# Editing a minibinder against an Alcaligenaceae cupin

The target is a cupin from Alcaligenaceae: MTIQKFAQLEVPGLLGEKEVHPGSLGDVKAETRSLDVTIANRPGCETGFWECTPGSFPRTIKSGEIMHILAGAGSFQPEDGDKVNFAAGDTLFFPADTRGLWEIRETVRKLYVMV

The starting binder is: QSIYDFLKKIFGKENADKLEKEADELIKLVEEFFKEKGLKKNDKKFKKLEELYKKFKEALKSDDEELYYKKFMELAFAINELFYENPYFRKFYR

Predicted starting complex, target first:
Amino acid sequence: MTIQKFAQLEVPGLLGEKEVHPGSLGDVKAETRSLDVTIANRPGCETGFWECTPGSFPRTIKSGEIMHILAGAGSFQPEDGDKVNFAAGDTLFFPADTRGLWEIRETVRKLYVMV
Amino acid sequence: QSIYDFLKKIFGKENADKLEKEADELIKLVEEFFKEKGLKKNDKKFKKLEELYKKFKEALKSDDEELYYKKFMELAFAINELFYENPYFRKFYR
């Protein structure tokens, strides 16, 4: 088994092709790309890197999620509760069944772990 | 601040027409996805989304802005859940 290392500066070159986020609202259409990381002997572990350009879109986080923001800035406005602002360096812990609206203001790149 | 204030910021004045356009584009994408997969419009999940879409369209006829925003969000969240469960769309919902 080999330890996988992803240097932050190398990750953008490993991400896939940008595609318009189907839930993008208004005139500014967010585009996403991602790199899913497979952890040996953990086939159910969904984790990797995700990048999203400016835009806004709805999100339901059914199972819960951990996000560490590597670059960029934005906010998440939950359906019930106060808006959460974030920027590079922040870590977000989303409970299961969280619903709300993303606002990506500066292109976000993050490490994500579905829980 | 609320999720409805956020939607007003995105769509601005005369938001009902723009919101309807967004909903129409979303449901069209769902229809195209089902077509590509060989799934029929009588599929139970597709019929549920059509019901939410119709409720949204009914709400648009009211002067109750909060109501049609609420119906729009229920439709949008349901479509998000459908797409997240699908291997081809899951990548957007990381």

Every structure and binding effect described here is a computational prediction, not a measurement.

## Helix 4 and the binder's two ends

The first design makes Glu81Asp in helix 4, where the glutamate rests against target Thr60. The variant's predicted binding parallels that of the parent sequence. Asp81 hydrogen-bonds to Thr60 and forms a salt bridge with target Lys62, but polar pairs compete with water, which may explain why they add nothing evident. Glu81 stays.

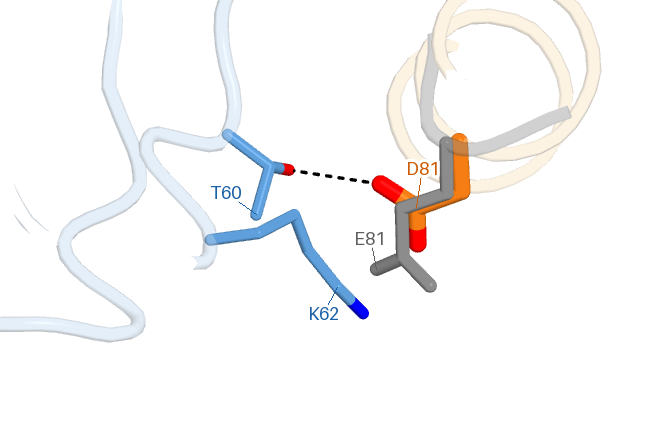
Glu81Asp beside target Thr60 and Lys62, with the old side chain gray, the new one orange and target residues blue. Dashes in these pictures mark polar contacts in a single prediction; a bond that most other predictions lack is treated as absent in the text.

Next come Asn80Asp, Glu81Gln, Lys91Glu and Tyr93Phe. Asn80 and Glu81 sit along target Arg59 and Thr60, Lys91 pairs with target Glu19, and Tyr93 lies against target His21 and Arg59. Together the edits compromise predicted affinity and are dropped. Phe93 keeps the ring contacts, while Glu91 now faces the like charge of Glu19. That repulsion is a plausible cause, though it is not isolated.

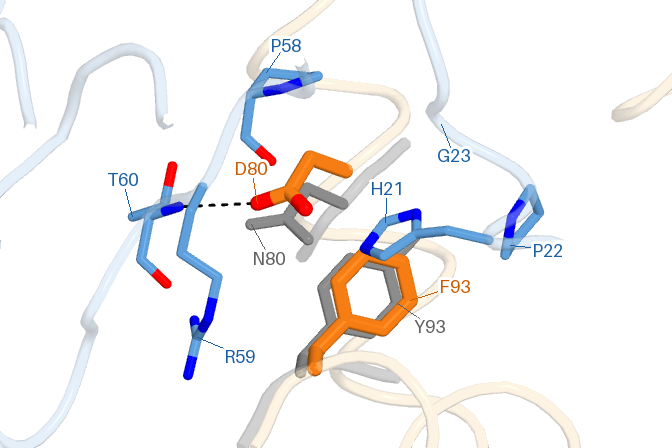
Tyr93Phe and Asn80Asp near target His21, Pro22, Pro58, Arg59 and Thr60.

Phe77Tyr adds a hydroxyl to a helix 4 ring lying across target Pro58, Arg59, Arg99 and Gly100. Should it be adopted, the target is predicted to be held more tightly. Tyr77 preserves that packing and hydrogen-bonds to target Glu79, so the gain probably comes from adding a polar partner without disturbing the ring. Tyr77 enters the parent sequence.

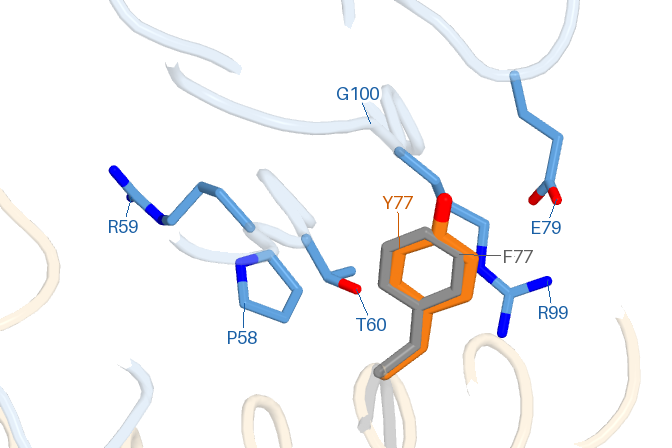
Phe77Tyr among target Pro58, Arg59, Glu79, Arg99 and Gly100.

Another design combines Ser2Gly, Glu22Asp, Leu26Phe and Arg94Asn. Ser2 and Leu26 only graze the target, Glu22 pairs with target Lys29, and the C-terminal Arg94 bridges target Asp36 and Glu46. Note that this set is expected to weaken the complex, so it is discarded. Phe26 gains packing against target Gly23 and Leu25, but the salt bridges from positions 22 and 94 vanish, which likely outweighs it.

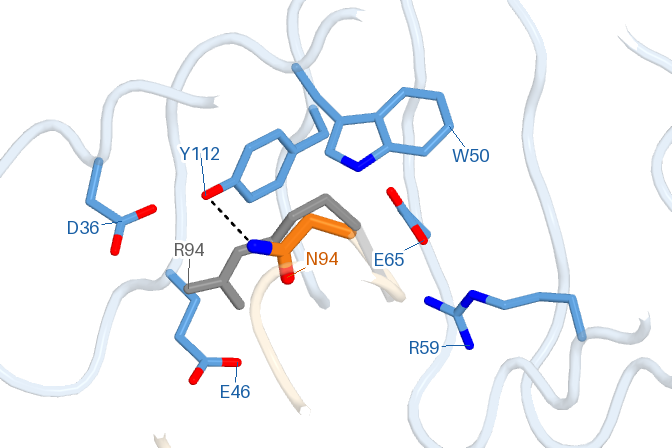
Arg94Asn near target Asp36, Glu46, Trp50 and Tyr112.

Ile3Thr, Phe6Val, Glu22Asn and Tyr77Phe arrive together. In helix 1, Ile3 and Phe6 both touch target Gln77 and Leu101, while Glu22 and Tyr77 engage target Lys29 and Glu79, respectively. With these edits, the modelled complex seems about as tightly bound, and the parent sequence stands. The smaller helix 1 residues still reach Leu101, Asn22 trades its salt bridge for another bond to the target backbone, and Phe77 loses the Glu79 hydrogen bond. Gains and losses may be cancelling.

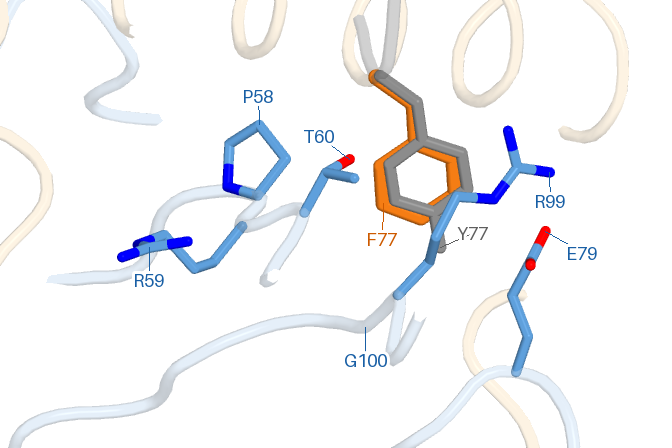
Tyr77Phe among target Pro58, Glu79, Arg99 and Gly100.

## The C-terminal segment and helix 1

Tyr93His changes the tail residue that leans on target His21 and Arg59. In predicted binding, this variant falls far below the parent sequence. His93 keeps Arg59 but loses His21, and binder Tyr77 and Tyr84 lose their hydrogen bonds to target glutamates. The smaller, more polar ring probably seats the tail less well, so Tyr93 remains.

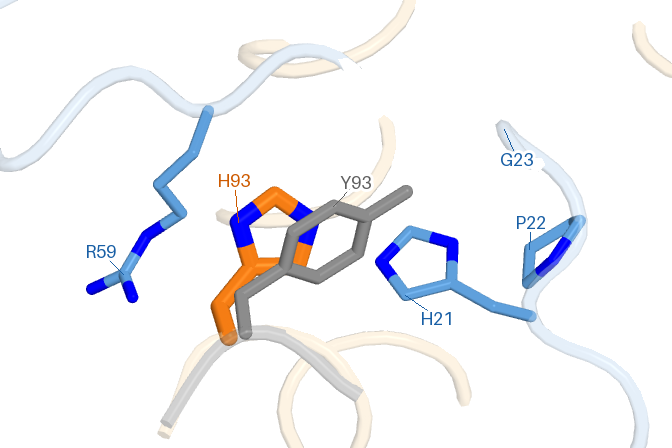
Tyr93His beside target His21, Pro22, Gly23 and Arg59.

Ile3Asp puts an acid where isoleucine contacts target Gln77, Gly100 and Leu101. The edit reduces computed affinity and is not kept. Asp3 still touches Leu101 but sits close to target Glu79, and binder Phe6, Ile10 and Phe11 each give up a contact. Repulsion between the acids may be shifting helix 1.

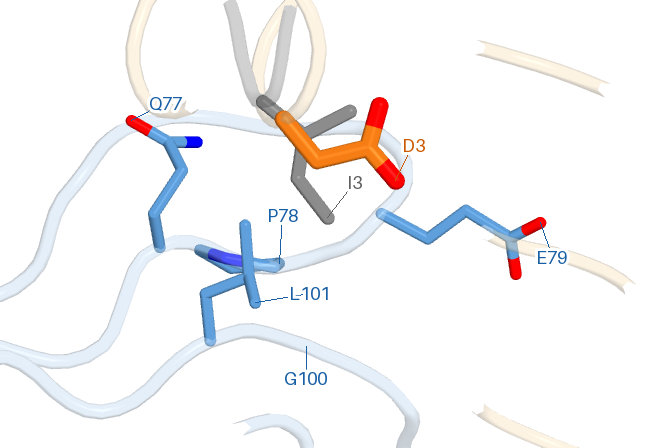
Ile3Asp near target Gln77, Glu79, Gly100 and Leu101.

Arg90Asp reverses the charge of a helix 5 residue paired with target Glu46. Should it be adopted, the target is expected to be held more weakly. Asp90 makes no lasting contact, and neighbouring Tyr88 and Phe89 let go of target Glu19 and Pro22. The salt bridge seems to help hold this helix in place, and Arg90 is retained.

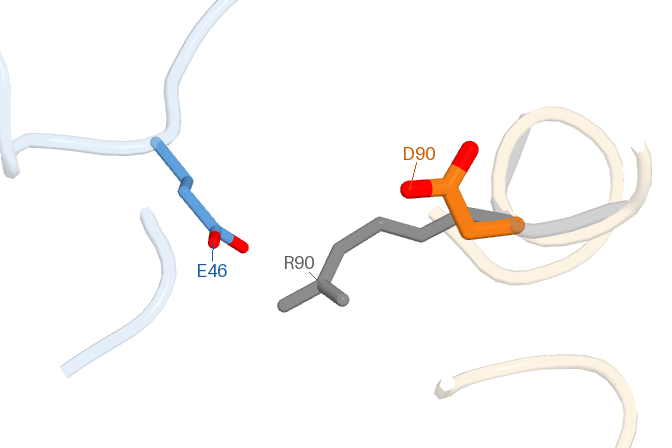
Arg90Asp and target Glu46.

Ile3Thr and Phe6Val return, now with Lys40Ser and Asp63Gly. Ile3 and Phe6 cover the target strands around Gln77 and Leu101, whereas Lys40 and Asp63 are loop residues with no persistent target contact. This combination is expected to strengthen the complex, and all four edits join the parent sequence.

Thr3 hydrogen-bonds to target Glu79 while still touching Leu101, and Val6 keeps target Gln77, Leu101 and Glu103. A neutral hydroxyl plausibly suits Glu79 better than aspartate does. Still, no single edit can take the credit, and the contacts cannot explain any effect of the loop edits.

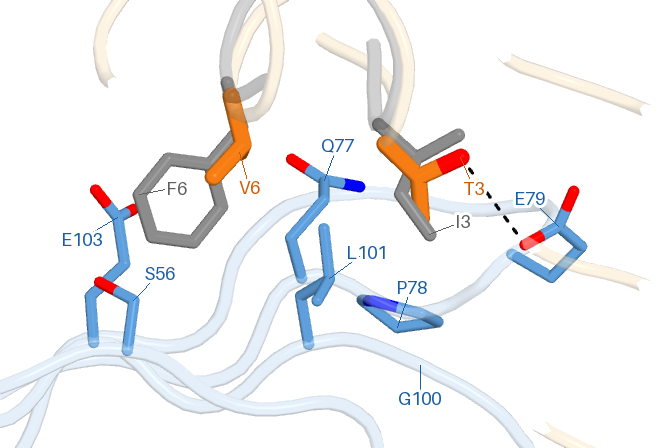
Ile3Thr and Phe6Val against target Gln77, Glu79, Leu101 and Glu103.

The next design carries Lys9Ile, Phe89Ile, Arg90Tyr and Arg94Leu. Lys9 pairs with target Glu103, Phe89 rests on target Pro22, and the arginines engage the target's Asp36 and Glu46 patch. With these edits, the modelled complex seems much more loosely bound, and none is kept. Ile9 and Ile89 lose steady contact, Tyr90 hydrogen-bonds to Glu46, and Leu94 lies against target Trp50, Tyr112 and Met114. The new contacts apparently cannot replace the lost salt bridges and proline packing.

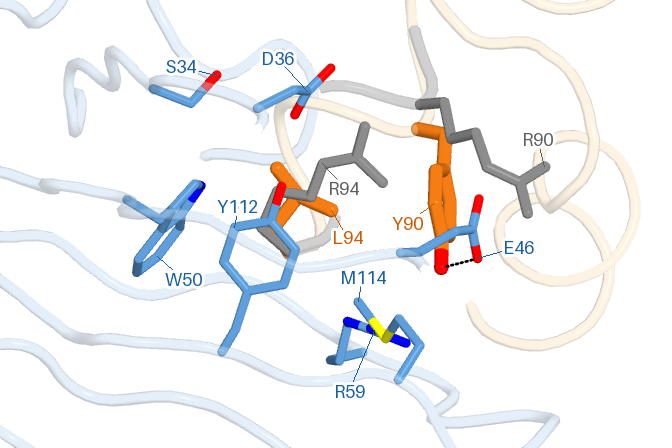
Arg94Leu and Arg90Tyr near target Asp36, Glu46, Trp50, Tyr112 and Met114.

## Helix 4 and the neighbouring aromatics

Glu81Asp is tried again in the updated parent sequence, where Glu81 still touches target Thr60. The variant's computed binding roughly matches the parent's, so Glu81 stays. Asp81 hydrogen-bonds to Thr60 and contacts target Lys62, suggesting that either acid length fits here.

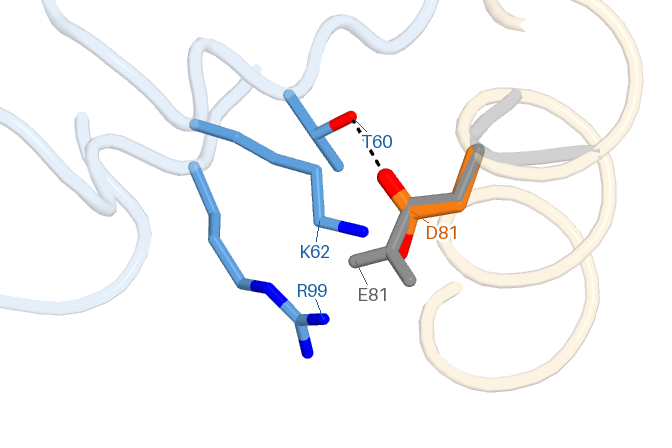
Glu81Asp beside target Thr60, Lys62 and Arg99.

Leu26Tyr, Tyr77Met, Tyr84Phe and Arg94Glu follow. Leu26 brushes target Pro22 and Gly23, Tyr77 bonds to target Glu79 and the Gly100 backbone, Tyr84 bonds to target Glu46, and Arg94 bridges target Asp36 and Glu46. These edits severely compromise predicted affinity and are dropped. Tyr26 gains a bond to the Gly23 backbone, but Met77 and Phe84 lack the hydroxyl bonds, and Glu94 brings a negative charge up to Asp36. Any of these last three changes could contribute.

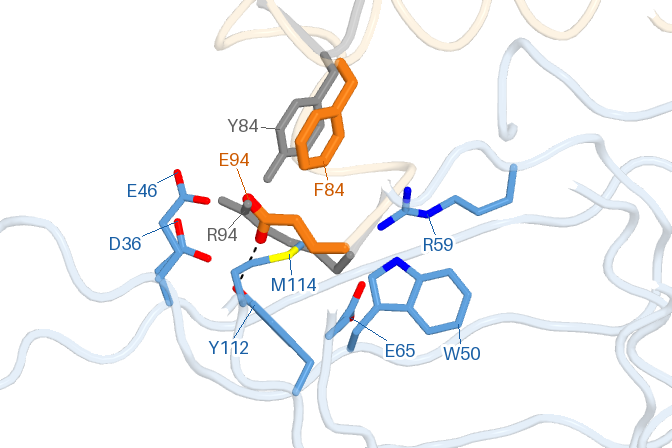
Arg94Glu and Tyr84Phe near target Asp36, Glu46, Tyr112 and Met114.

Phe72Leu, Tyr77Arg, Phe83His and Phe92Tyr change four aromatics. Phe72 touches target Leu25, Tyr77 spans target Pro58 and Arg99, and Phe83 and Phe92 both meet target Pro22. Should the set be adopted, the target is predicted to be held far more weakly, so it is left out. Leu72 loses its contact, while His83 and Tyr92 keep Pro22. Arg77 pairs with target Glu79 but leaves Pro58 and sits near the like-charged Arg99. Lost packing and repulsion may both matter.

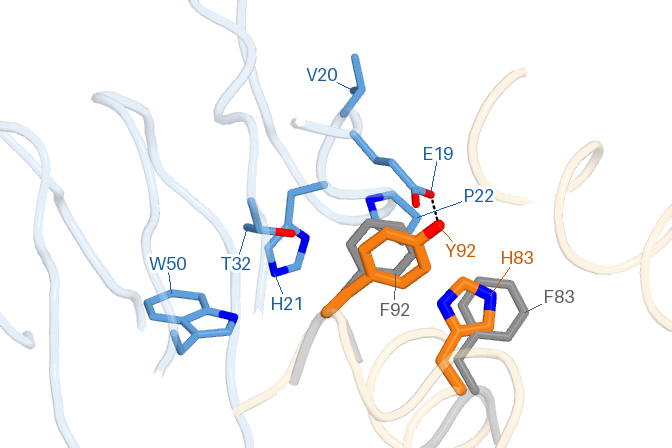
Phe92Tyr and Phe83His around target Glu19, His21, Pro22 and Thr32.

Tyr77Glu alone replaces the ring that lies among target Pro58, Glu79, Arg99 and Gly100. Note that it is expected to weaken the complex greatly, and Tyr77 stays. Glu77 forms a salt bridge with Arg99 but approaches Glu79 and gives up the ring's packing. Because the target presents both charges here, either sign meets a repelling neighbour, which probably favors a neutral aromatic.

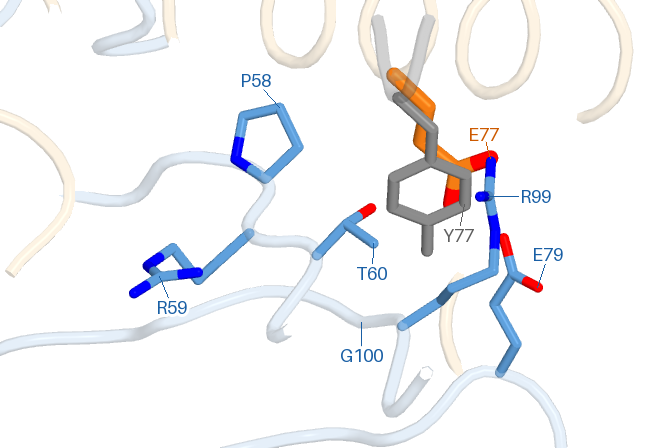
Tyr77Glu among target Pro58, Glu79, Arg99 and Gly100.

Val6Asn, Phe92Lys, Tyr93Leu and Arg94Phe come as a group. Val6 touches target Leu101, both tail aromatics lie on target His21, and Arg94 pairs with target Asp36 and Glu46. With these edits, the predicted complex seems far looser, and the parent sequence is unchanged. Lys92 gains a salt bridge to target Glu19, but Asn6 leaves Leu101, neither Lys92 nor Leu93 holds His21, and Phe94 cannot pair with acids. The damage may be spread across these sites.

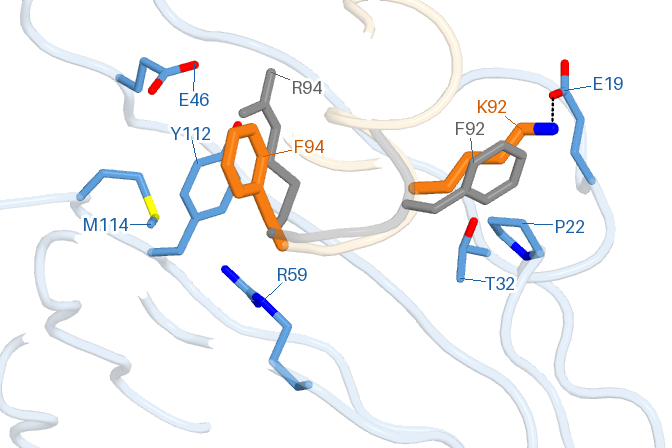
Arg94Phe and Phe92Lys near target Glu19, Pro22, Glu46, Tyr112 and Met114.

Asn80Tyr enlarges a helix 4 residue that touches target Arg59 and hydrogen-bonds to the Thr60 backbone. The variant underperforms the parent sequence in predicted binding and is set aside. Tyr80 instead reaches target Pro58 and the Gly23 backbone, while binder Tyr84, Lys91 and Phe92 each lose a contact. The bulky ring likely disturbs the fit nearby.

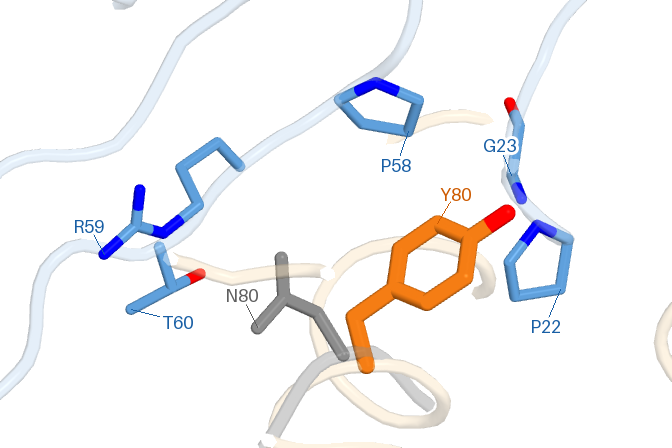
Asn80Tyr near target Gly23, Pro58, Arg59 and Thr60.

## Helix 2 and the N-terminus

Glu22Asn removes a helix 2 charge that pairs with target Lys29 and bonds to the target's Gly26 backbone. The edit essentially spares predicted affinity and is not carried forward. Asn22 keeps Gly26, adds a bond to the target's Ser24 backbone and touches target Leu25, which may offset the missing salt bridge.

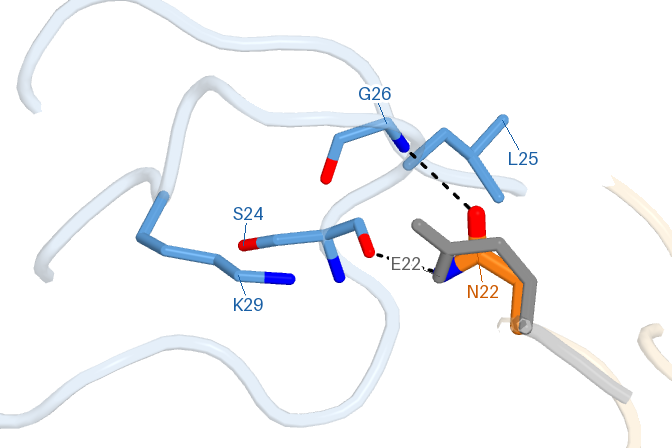
Glu22Asn beside target Ser24, Leu25, Gly26 and Lys29.

Ser2Gly trims a residue that only skims target Gln77. Should it be adopted, the target is expected to be held about equally tightly. Gly2 is just as marginal a contact, so there is probably little to gain or lose, and Ser2 remains.

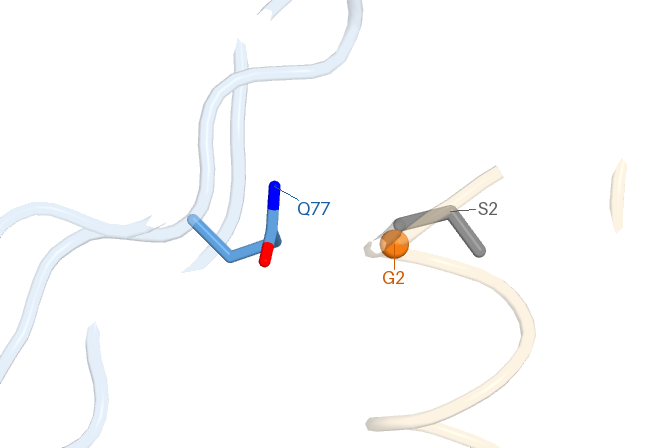
Ser2Gly and target Gln77.

## The whole interface

The best design carries Ile3Thr, Phe6Val, Lys40Ser, Asp63Gly and Phe77Tyr. It is predicted to bind better than the starting binder, and its interface is modelled with confidence.

Its sequence is: QSTYDVLKKIFGKENADKLEKEADELIKLVEEFFKEKGLSKNDKKFKKLEELYKKFKEALKSGDEELYYKKFMELAYAINELFYENPYFRKFYR

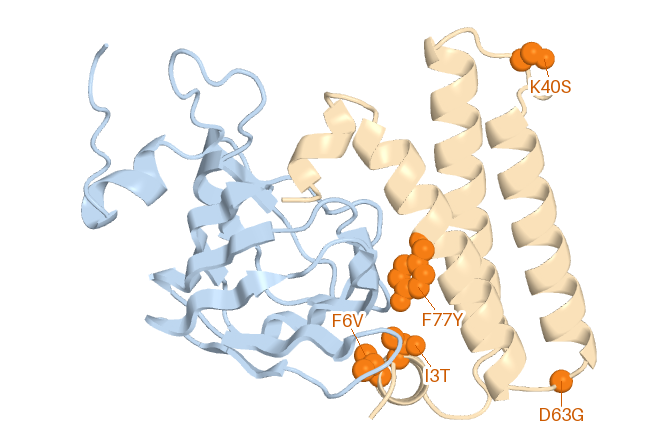
The final complex, with the target pale blue, the binder pale orange and side chains that differ from the start as orange spheres.

The predictions favor a neutral aromatic at binder position 77, best of all tyrosine, whose ring covers target Pro58 and Arg99 while its hydroxyl reaches Glu79. Single edits also support a compact Asn80 against the target's Thr60 backbone, a positive Arg90 facing target Glu46, and Tyr93 against target His21 and Arg59. Arg94, between target Asp36 and Glu46, looks important too, although it is only ever replaced alongside other edits.

In helix 1, the modest side chains of Thr3 and Val6 suffice to cover target Leu101. Binder positions 2, 22 and 81 tolerate the small or polar single replacements tried. The predictions disfavor acids beside the target's acids, a charge at position 77, bulk at 80 and histidine at 93. They also suggest that a new hydrogen bond or salt bridge is most useful when the existing packing survives.